The target was a four helix bundle protein from Salmondvirus, possibly a single domain of it.

Target sequence: MNKLRTQAQARKLWLDFIAFKLELDRVKRPNAAITEMSDKICAMYRAISSEKYKTALKLGEEVLAVSIQYKARYEKDALQFLKLCNLAGEVVRGLKK

Starting antibody Fv, numbered sequentially along each chain: VH: QVQLVQSGAEVKKPGSSVKVSCKASGGNFKRNDISWVRQAPGQGLEWMGGIFPYVKMENYAQKFQGRVTITADESTSTAYMELSSLRSEDTAVYYCARVYIRLNNYDGFDIWGQGTMVTVSS VL: DIQMTQSPSTLSASVGDRVTITCRASQSVYNYLAWYQQKPGKAPKLLIYKASNLQSGVPSRFSGSGSGTEFTLTISSLQPDDFATYYCQQDLVMPITFGGGTKVEIK

Structure prediction before any mutation:
Amino acid sequence: MNKLRTQAQARKLWLDFIAFKLELDRVKRPNAAITEMSDKICAMYRAISSEKYKTALKLGEEVLAVSIQYKARYEKDALQFLKLCNLAGEVVRGLKK
Amino acid sequence: QVQLVQSGAEVKKPGSSVKVSCKASGGNFKRNDISWVRQAPGQGLEWMGGIFPYVKMENYAQKFQGRVTITADESTSTAYMELSSLRSEDTAVYYCARVYIRLNNYDGFDIWGQGTMVTVSS
Amino acid sequence: DIQMTQSPSTLSASVGDRVTITCRASQSVYNYLAWYQQKPGKAPKLLIYKASNLQSGVPSRFSGSGSGTEFTLTISSLQPDDFATYYCQQDLVMPITFGGGTKVEIK
């Protein structure tokens, strides 16, 4: 595992996902799946930062599992969500190495 | 204009505690990832820890773990840093600084408070 | 922890000189590096983020370059306002760490 790359990607995912959730909240489009993903991404990043990589991998896989529950109504939200899910996939692949 | 305004200078005795405030004005407080950085006289910058209040996530440098507590109050847009068991080597200027969280986040502390001098002397 | 080493620790220069400051990371930080300027009695000011991006409001004579473990801050033509201490900082991993600083003094 390239630890530094995985941590950098997890940090980017964490911050961008928070920004996405905050924007949805601002425009009155909150979603339970997004909230659950945000919480798990935060926990995953904390686990990576503590070098608890098995815990982080489990959380990352849960993020991907929850992701199928979100169905964006607007193209802008769908495109941003896809970008975030792709980044989450990169983090999970990094943790598996 | 976005500003971070800190509480005033303090003179403390060894063994006591200090709590420094950092009030954010302007912008959306939820988007501030706030860190505390100190600088002893004539020395460099030392990161102590930080808090992202929206997700209630705090991190501390190992050196300060157990002595520093960083908190935030969203209702007043204020972050706090409390350092306990003060020693003379804790004499420093204490800064708060923020990274603003938005899509395509840019690294860096783009806004700093004015600094708070804490002097620890017997 | 990622250690950031700056060189030189002190640099004497004249107005108009091209000034180059180097920052070395103990492990690759990719491009997750920022540069700050600090004047006595004042808070640091962000100059460069992500190794090479100029912060809004910073004069174009400042530039940053490098990636991985070696980074450079360049001032193309030193001005009187530029006599200050400069710090690099990595933001890839916690804890956030700064270089020891480079003081740019008048020659």

All structures and effects on binding described here were computed, so they are plausible estimates rather than measurements.

## Design 1: VH Asn104 and VL Tyr30

VH p.Asn104Arg/VL p.Tyr30Gln ranked lower than the starting design. VL Tyr30, in CDR-L1, had rested against target Arg5, while VH Asn104, in CDR-H3, had only grazed target Asp16. The variant could not be placed reliably on the target. Losing the aromatic surface beside Arg5 may have mattered, but the two mutations were not separated.

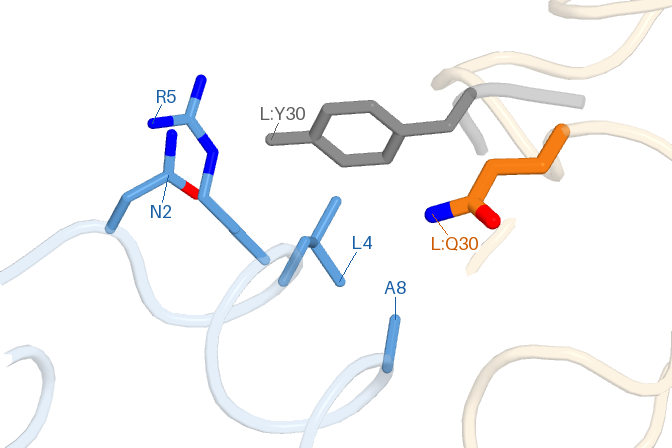
VL p.Tyr30Gln near target Asn2, Leu4, Arg5 and Ala8, with the old side chain gray, the new one orange and target residues blue. Throughout, dashed lines are the polar contacts of just the one model drawn; the discussion ignores those that don't recur across predictions.

## Design 2: VH Tyr54 and Val55

VH p.Tyr54Ile/p.Val55Leu scored far below the starting design. Both CDR-H2 residues had touched target Ile18, and VH Tyr54 had also contacted target Leu22 and hydrogen-bonded to Lys21 and Asp25. No dependable binding mode emerged. Isoleucine keeps hydrophobic character but cannot make those side-chain hydrogen bonds, a possible reason for the drop.

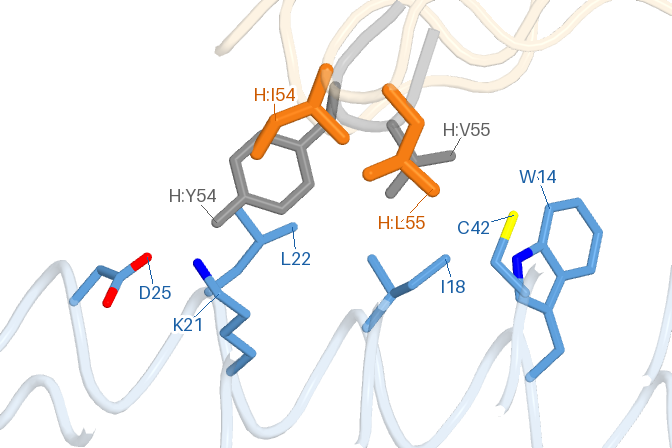
VH p.Tyr54Ile/p.Val55Leu, laid onto the earlier design's pose, near target Trp14, Ile18, Lys21, Leu22, Asp25 and Cys42.

## Design 3: VH Tyr54 and VL Leu92

With VH p.Tyr54Arg/VL p.Leu92Met, the design ranked far lower than the start. Its position on the target was uncertain. VL Leu92, in CDR-L3, had lain against target Leu4 and Ala8, and methionine was a fairly conservative replacement. Arginine at VH 54 was more drastic, exchanging an aromatic ring for a positive charge at a site beside target Lys21.

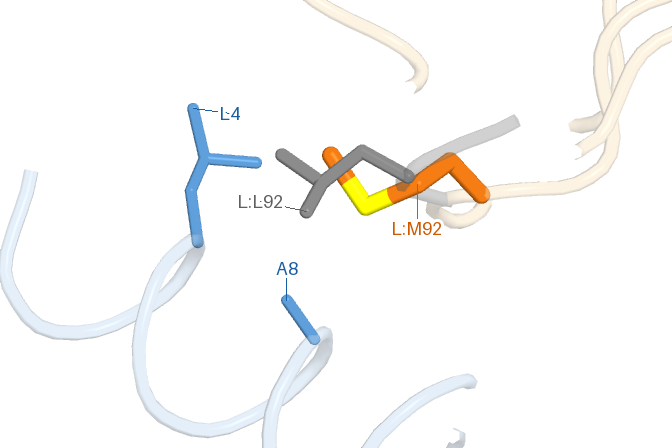
VL p.Leu92Met near target Leu4 and Ala8.

## Design 4: VH Met57 and Tyr106

VH p.Met57Phe/p.Tyr106Arg scored far above the start and became the best design so far. VH Met57, in CDR-H2, had contacted target Trp14, Cys42, Tyr45 and Arg46, and phenylalanine kept all but Cys42. A rigid ring plausibly suited these aromatic and arginine side chains. VH Tyr106, in CDR-H3, had lacked a stable contact, and its replacement sat near the like charge of target Arg11, which offered no obvious benefit. Elsewhere, VH Phe52 gained contact with target Leu15, VH Val55 with Trp14, and VL Val93 with Leu4. Both mutations were carried forward.

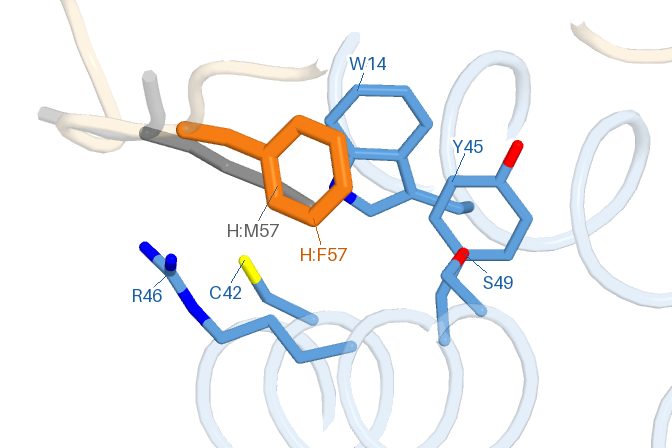
VH p.Met57Phe near target Trp14, Cys42, Tyr45, Arg46 and Ser49.

## Design 5: VH Phe57 and VL Gln27

VH p.Phe57Met/VL p.Gln27Gly ranked far lower than design 4. Methionine reached the same target residues as the ring, but glycine gave up the contact between VL Gln27, in CDR-L1, and target Leu4. VH Lys30 also lost target Leu22, VH Val55 lost Ile18, and the salt bridge from VH Arg31 to target Glu23 disappeared, suggesting a wider loosening of the interface.

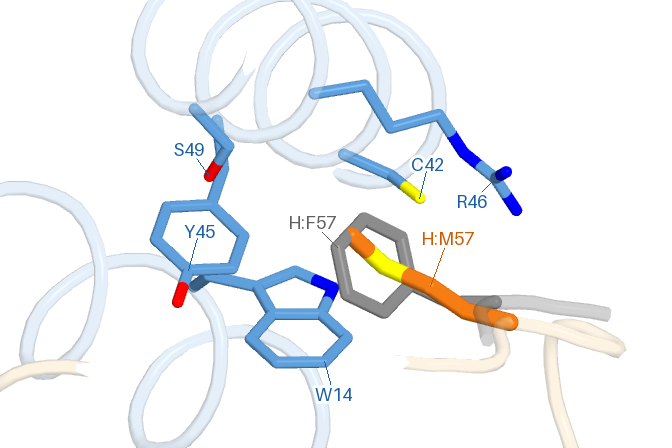
VH p.Phe57Met near target Trp14, Cys42, Tyr45, Arg46 and Ser49.

## Design 6: VH Phe57

The single mutation VH p.Phe57Ile scored far below design 4. The ring's contacts with target Trp14, Tyr45 and Arg46 gave way to an unreliable pose. Hydrophobicity alone was therefore insufficient here, probably because branched isoleucine lacked the reach and flat face of phenylalanine.

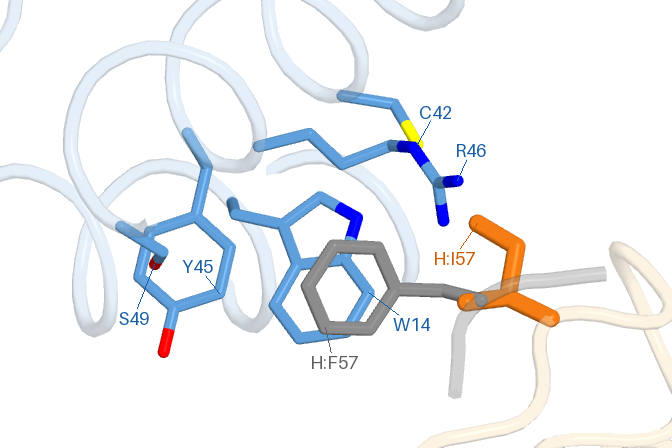
VH p.Phe57Ile near target Trp14, Cys42, Tyr45, Arg46 and Ser49.

## Design 7: VH Val55 and VL Met94

VH p.Val55Ile/VL p.Met94Gln ranked lower than design 4. In CDR-L3, VL Gln94 made a backbone hydrogen bond to target Gln7 and leaned on Arg11, both of which methionine had only brushed. VH Ile55 kept target Trp14 and Cys42 but lost Ile18. VH Tyr54 also lost Ile18 and VH Phe52 lost Leu15, so the extra methyl group may have disturbed CDR-H2 packing.

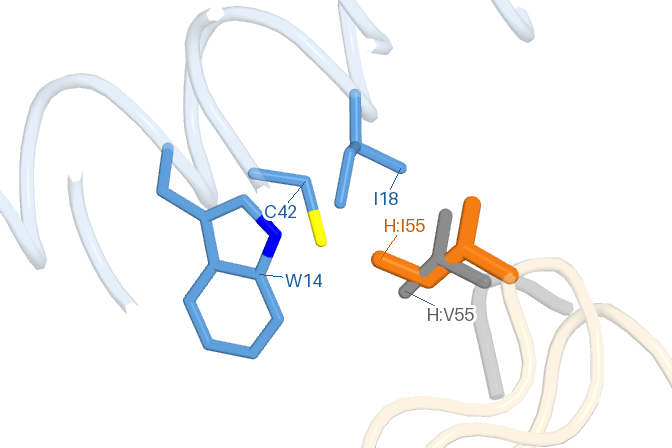
VH p.Val55Ile near target Trp14, Ile18 and Cys42.

## Design 8: VH Phe57 and Asn104

Combining VH p.Phe57Met/p.Asn104Gly gave a design that scored far below design 4. Methionine retained target Tyr45 and Arg46 but not Trp14, and glycine removed the hydrogen bond from VH Asn104 to target Gln80. Either loss could have contributed.

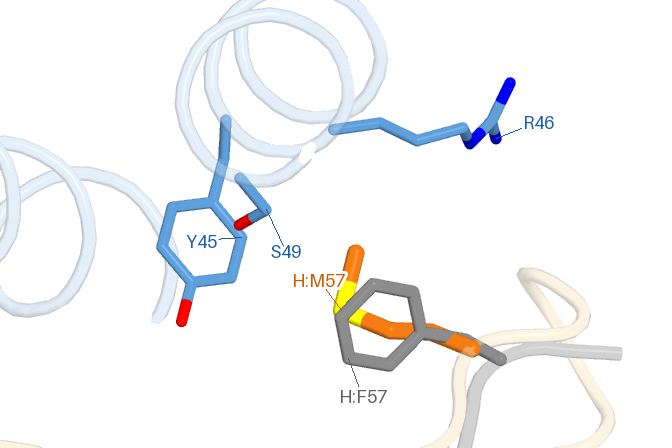
VH p.Phe57Met, with the old binder laid onto the new pose, near target Tyr45, Arg46 and Ser49.

## Design 9: VL Leu92

VL p.Leu92Tyr ranked higher than design 4 and was carried forward. Tyrosine contacted target Ala8, as leucine had, and nearby VL Met94 gained a backbone hydrogen bond to target Gln7. The broad ring may have covered the small alanine better and helped seat CDR-L3.

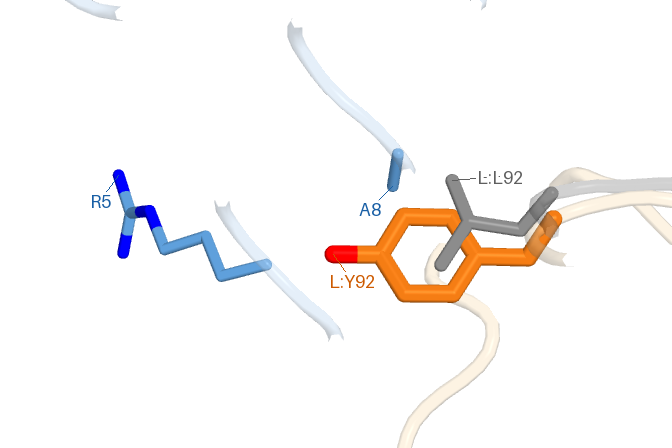
VL p.Leu92Tyr near target Arg5 and Ala8.

## Design 10: VH Tyr54 and Arg106

VH p.Tyr54Arg/p.Arg106Gly scored below design 9, the best design so far. VH Arg54 lost the tyrosine's contacts with target Ile18 and Leu22, and a close like charge replaced its hydrogen bond to Lys21. Glycine removed the positive charge near target Arg11. VH Asn105 gained contact with target Leu15 and hydrogen bonds to Asp16, while VH Asn104 lost its bond to Gln80. The gains apparently did not cover the losses.

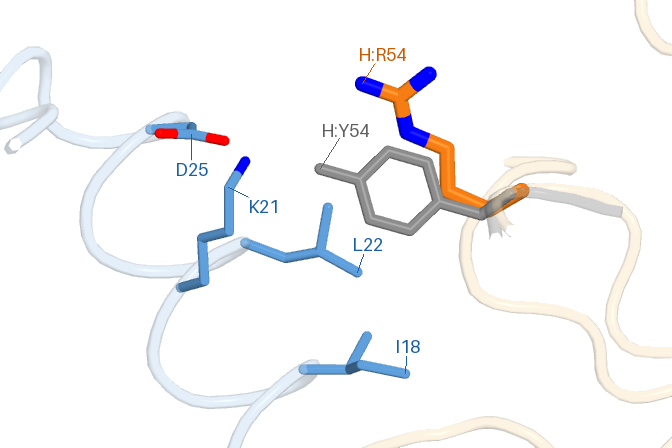
VH p.Tyr54Arg near target Ile18, Lys21, Leu22 and Asp25.

## Design 11: VH Phe57 and VL Asp91

VH p.Phe57Asn/VL p.Asp91Thr ranked lower than design 9. The small, polar asparagine kept only target Trp14, losing Tyr45 and Arg46. In CDR-L3, neutral threonine lost the salt bridge and backbone hydrogen bond that VL Asp91 had made with target Arg11. VH Asp33 formed a salt bridge to Arg11 instead, amid other rearrangements, but this seemed not to compensate.

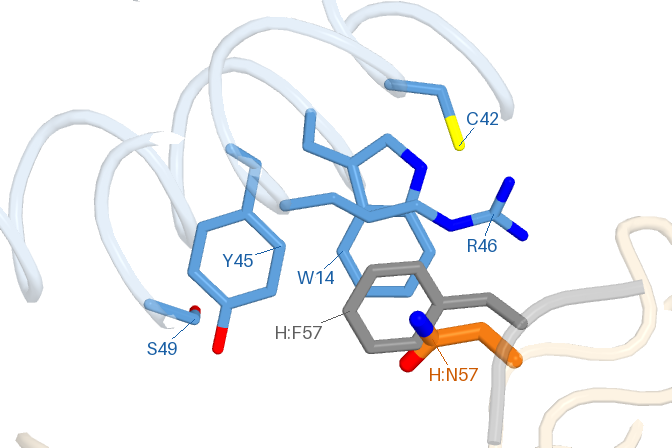
VH p.Phe57Asn near target Trp14, Cys42, Tyr45, Arg46 and Ser49.

## Design 12: VL Asp91 and Val93

The CDR-L3 pair VL p.Asp91Gly/p.Val93Arg scored far below design 9. Glycine left only a marginal contact with target Arg11. VL Val93 had fitted against target Leu4, Gln7 and Ala8, whereas arginine kept just Leu4. VL Lys50 came near target Lys12, and several VH contacts were lost. Removing an acid and adding a base probably suited this positively charged helix poorly.

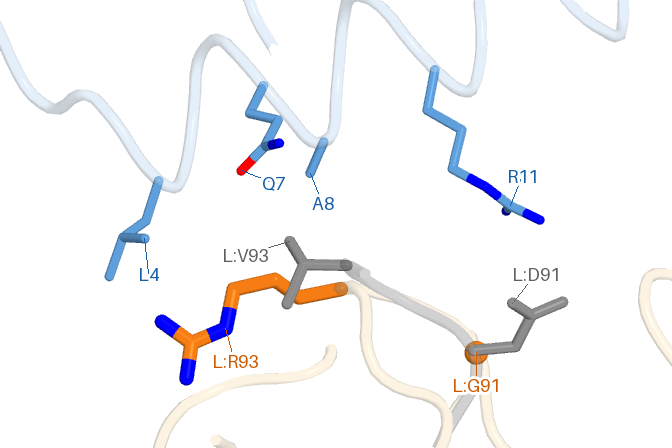
VL p.Asp91Gly/p.Val93Arg near target Leu4, Gln7, Ala8 and Arg11.

## Design 13: VH Phe57 and Leu103

VH p.Phe57Asn/p.Leu103Met ranked lower than design 9. Asparagine again contacted only target Trp14. In CDR-H3, the longer VH Met103 kept target Phe20 and Gln80 and traded Ala19 for Asp16 and Leu84, while VH Asn104 lost its hydrogen bond to Gln80. The missing ring was a likely cost, leaving the effect of methionine unclear.

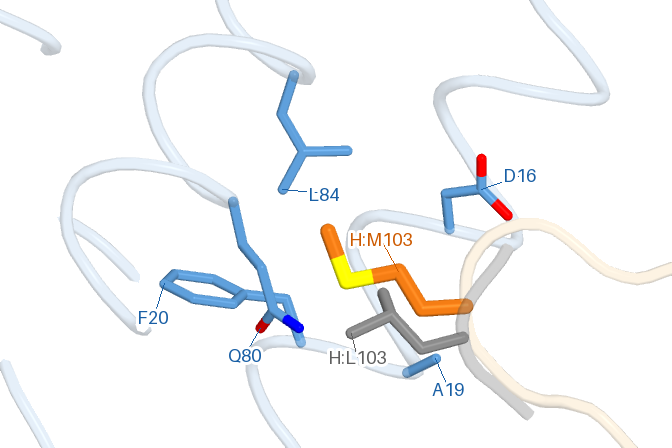
VH p.Leu103Met near target Asp16, Ala19, Phe20, Gln80 and Leu84.

## Design 14: VH Phe57 and VL Tyr92

With VH p.Phe57Asn/VL p.Tyr92Arg, the design scored far below design 9. No trustworthy complex was predicted. The mutations removed the rings facing target Trp14, Tyr45 and Arg46 on one side and Ala8 on the other. Arginine also added positive charge opposite an already basic helix, which may have compounded the loss.

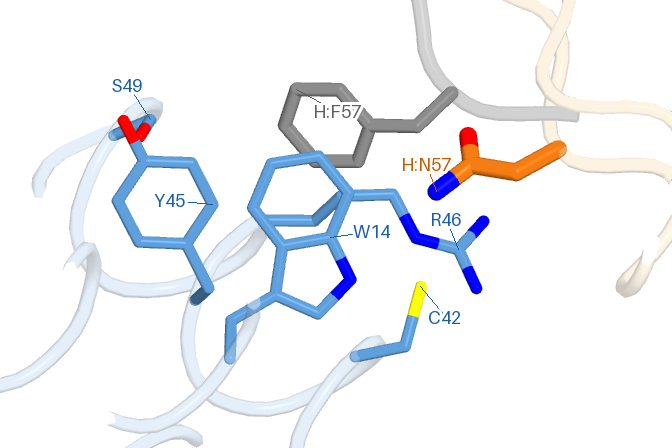
VH p.Phe57Asn near target Trp14, Cys42, Tyr45, Arg46 and Ser49.

## Design 15: VH Phe52 and VL Met94

VH p.Phe52Ala/VL p.Met94Thr ranked higher than design 9, and both mutations were carried forward. In CDR-H2, VH Ala52 kept target Trp14 but lost Leu15 and Ile18. VL Thr94 kept the backbone hydrogen bond to target Gln7 but lost Arg11. VH Tyr54 gained contact with target Lys21 and a hydrogen bond to Asp25, and VH Phe57 reached Cys42. Meanwhile, VH Val55 lost target Trp14, and both it and VH Lys56 lost backbone bonds to Arg46. The smaller side chains may have let CDR-H2 settle differently, although neither mutation was tested alone.

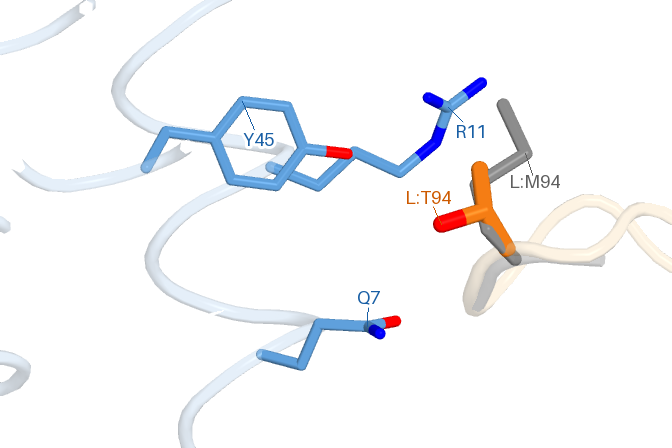
VL p.Met94Thr near target Gln7, Arg11 and Tyr45.

## Design 16: VH Phe57 and Leu103

VH p.Phe57Val/p.Leu103Gln scored far below design 15, now the best design so far. The binder's placement was doubtful. Valine was probably too short to span target Trp14, Cys42, Tyr45 and Arg46, and glutamine put a polar group where leucine had met target Ala19, Phe20 and Gln80.

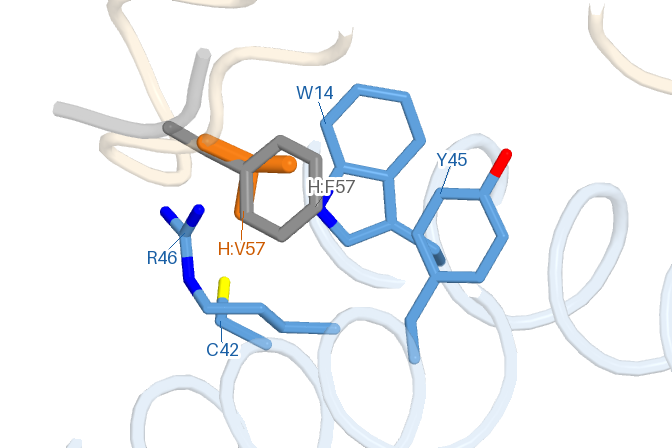
VH p.Phe57Val, laid onto the earlier design's pose, near target Trp14, Cys42, Tyr45 and Arg46.

## Design 17: VH Phe57 and Asp107

VH p.Phe57Met/p.Asp107Ser ranked lower than design 15. Methionine preserved the ring's target partners, and neither aspartate nor serine at VH 107, in CDR-H3, engaged the target consistently. VL Ile2 and Gln27 both lost target Leu4, but the contacts at the mutated sites did not explain the decline.

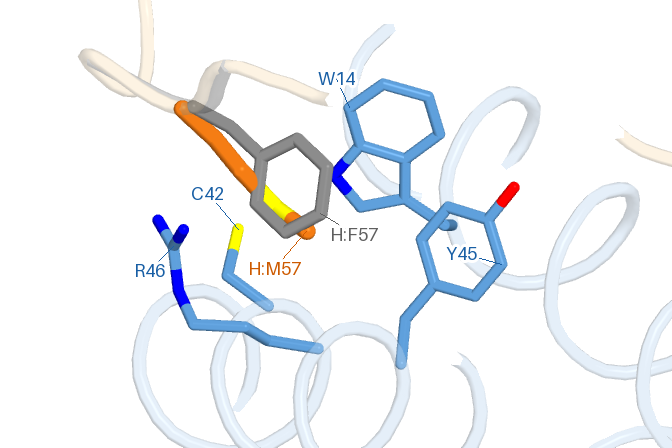
VH p.Phe57Met near target Trp14, Cys42, Tyr45 and Arg46.

## Design 18: VH Val55

On its own, VH p.Val55Glu scored far below design 15. Glutamate kept target Ile18 and Cys42, added Trp14 and hydrogen-bonded to Ser38, but it placed a negative charge in a largely nonpolar site near target Asp39. Among other shifts, VH Glu58 lost its backbone bond to target Arg46 and VH Asn104 its bond to Gln80. Desolvation and repulsion probably outweighed the added contacts.

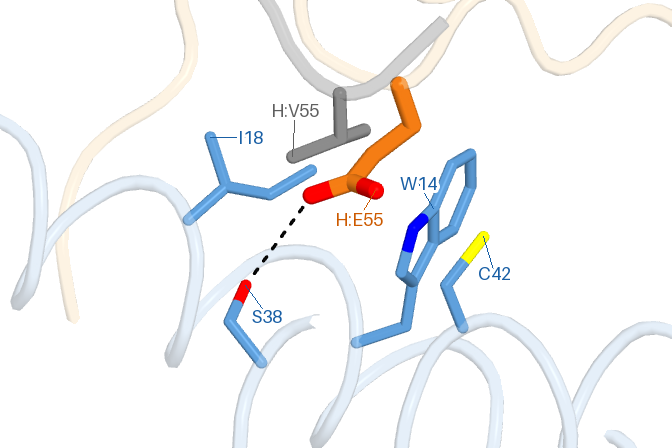
VH p.Val55Glu near target Trp14, Ile18, Ser38 and Cys42.

## Overall best design

Design 15 was the overall best, ranking far higher than the start with a confidently predicted interface. It carried VH p.Phe52Ala/p.Met57Phe/p.Tyr106Arg and VL p.Leu92Tyr/p.Met94Thr.

Final sequence: VH: QVQLVQSGAEVKKPGSSVKVSCKASGGNFKRNDISWVRQAPGQGLEWMGGIAPYVKFENYAQKFQGRVTITADESTSTAYMELSSLRSEDTAVYYCARVYIRLNNRDGFDIWGQGTMVTVSS VL: DIQMTQSPSTLSASVGDRVTITCRASQSVYNYLAWYQQKPGKAPKLLIYKASNLQSGVPSRFSGSGSGTEFTLTISSLQPDDFATYYCQQDYVTPITFGGGTKVEIK

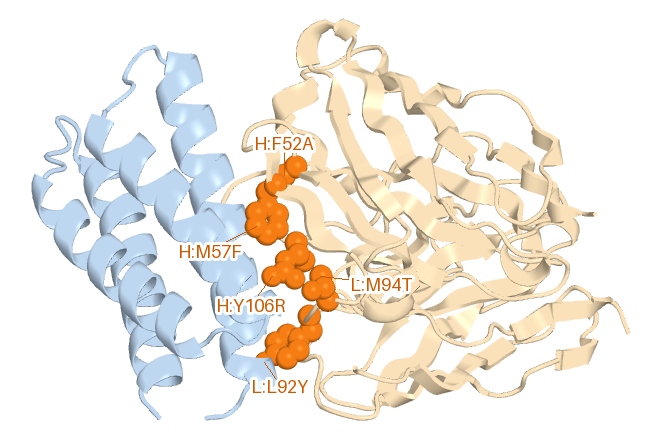
The whole final complex, with the target pale blue, the binder pale orange and side chains that differ from the start as orange spheres.

## What the predictions favored

The clearest preferences lay in CDR-H2. The predictions favored phenylalanine at VH 57, against target Trp14, Cys42, Tyr45 and Arg46, and compact, nonpolar valine at VH 55, against Ile18 and Cys42. They also favored tyrosine at VH 54, which combined packing against target Ile18 and Leu22 with hydrogen bonds to Lys21 and Asp25, although it was only replaced alongside other mutations.

In CDR-L3, tyrosine was preferred to leucine at VL 92, over target Ala8. Paired mutations supported keeping an acid at VL 91 for target Arg11 and a small hydrophobic residue at VL 93 for Leu4, Gln7 and Ala8. Smaller residues at VH 52 and VL 94 were favored together. VH Arg31 against target Glu23, VH Leu103 against Ala19 and Phe20, and VH Asn104 against Asp16 and Gln80 extended the modelled interface.

The predictions argued against nonaromatic residues at VH 57, an acid at VH 55 and, less directly, arginine at VH 54, VL 92 or VL 93. Like charges were not always prohibitive, since the best design kept VH Arg106 near target Arg11, and additional contacts did not by themselves improve predicted binding.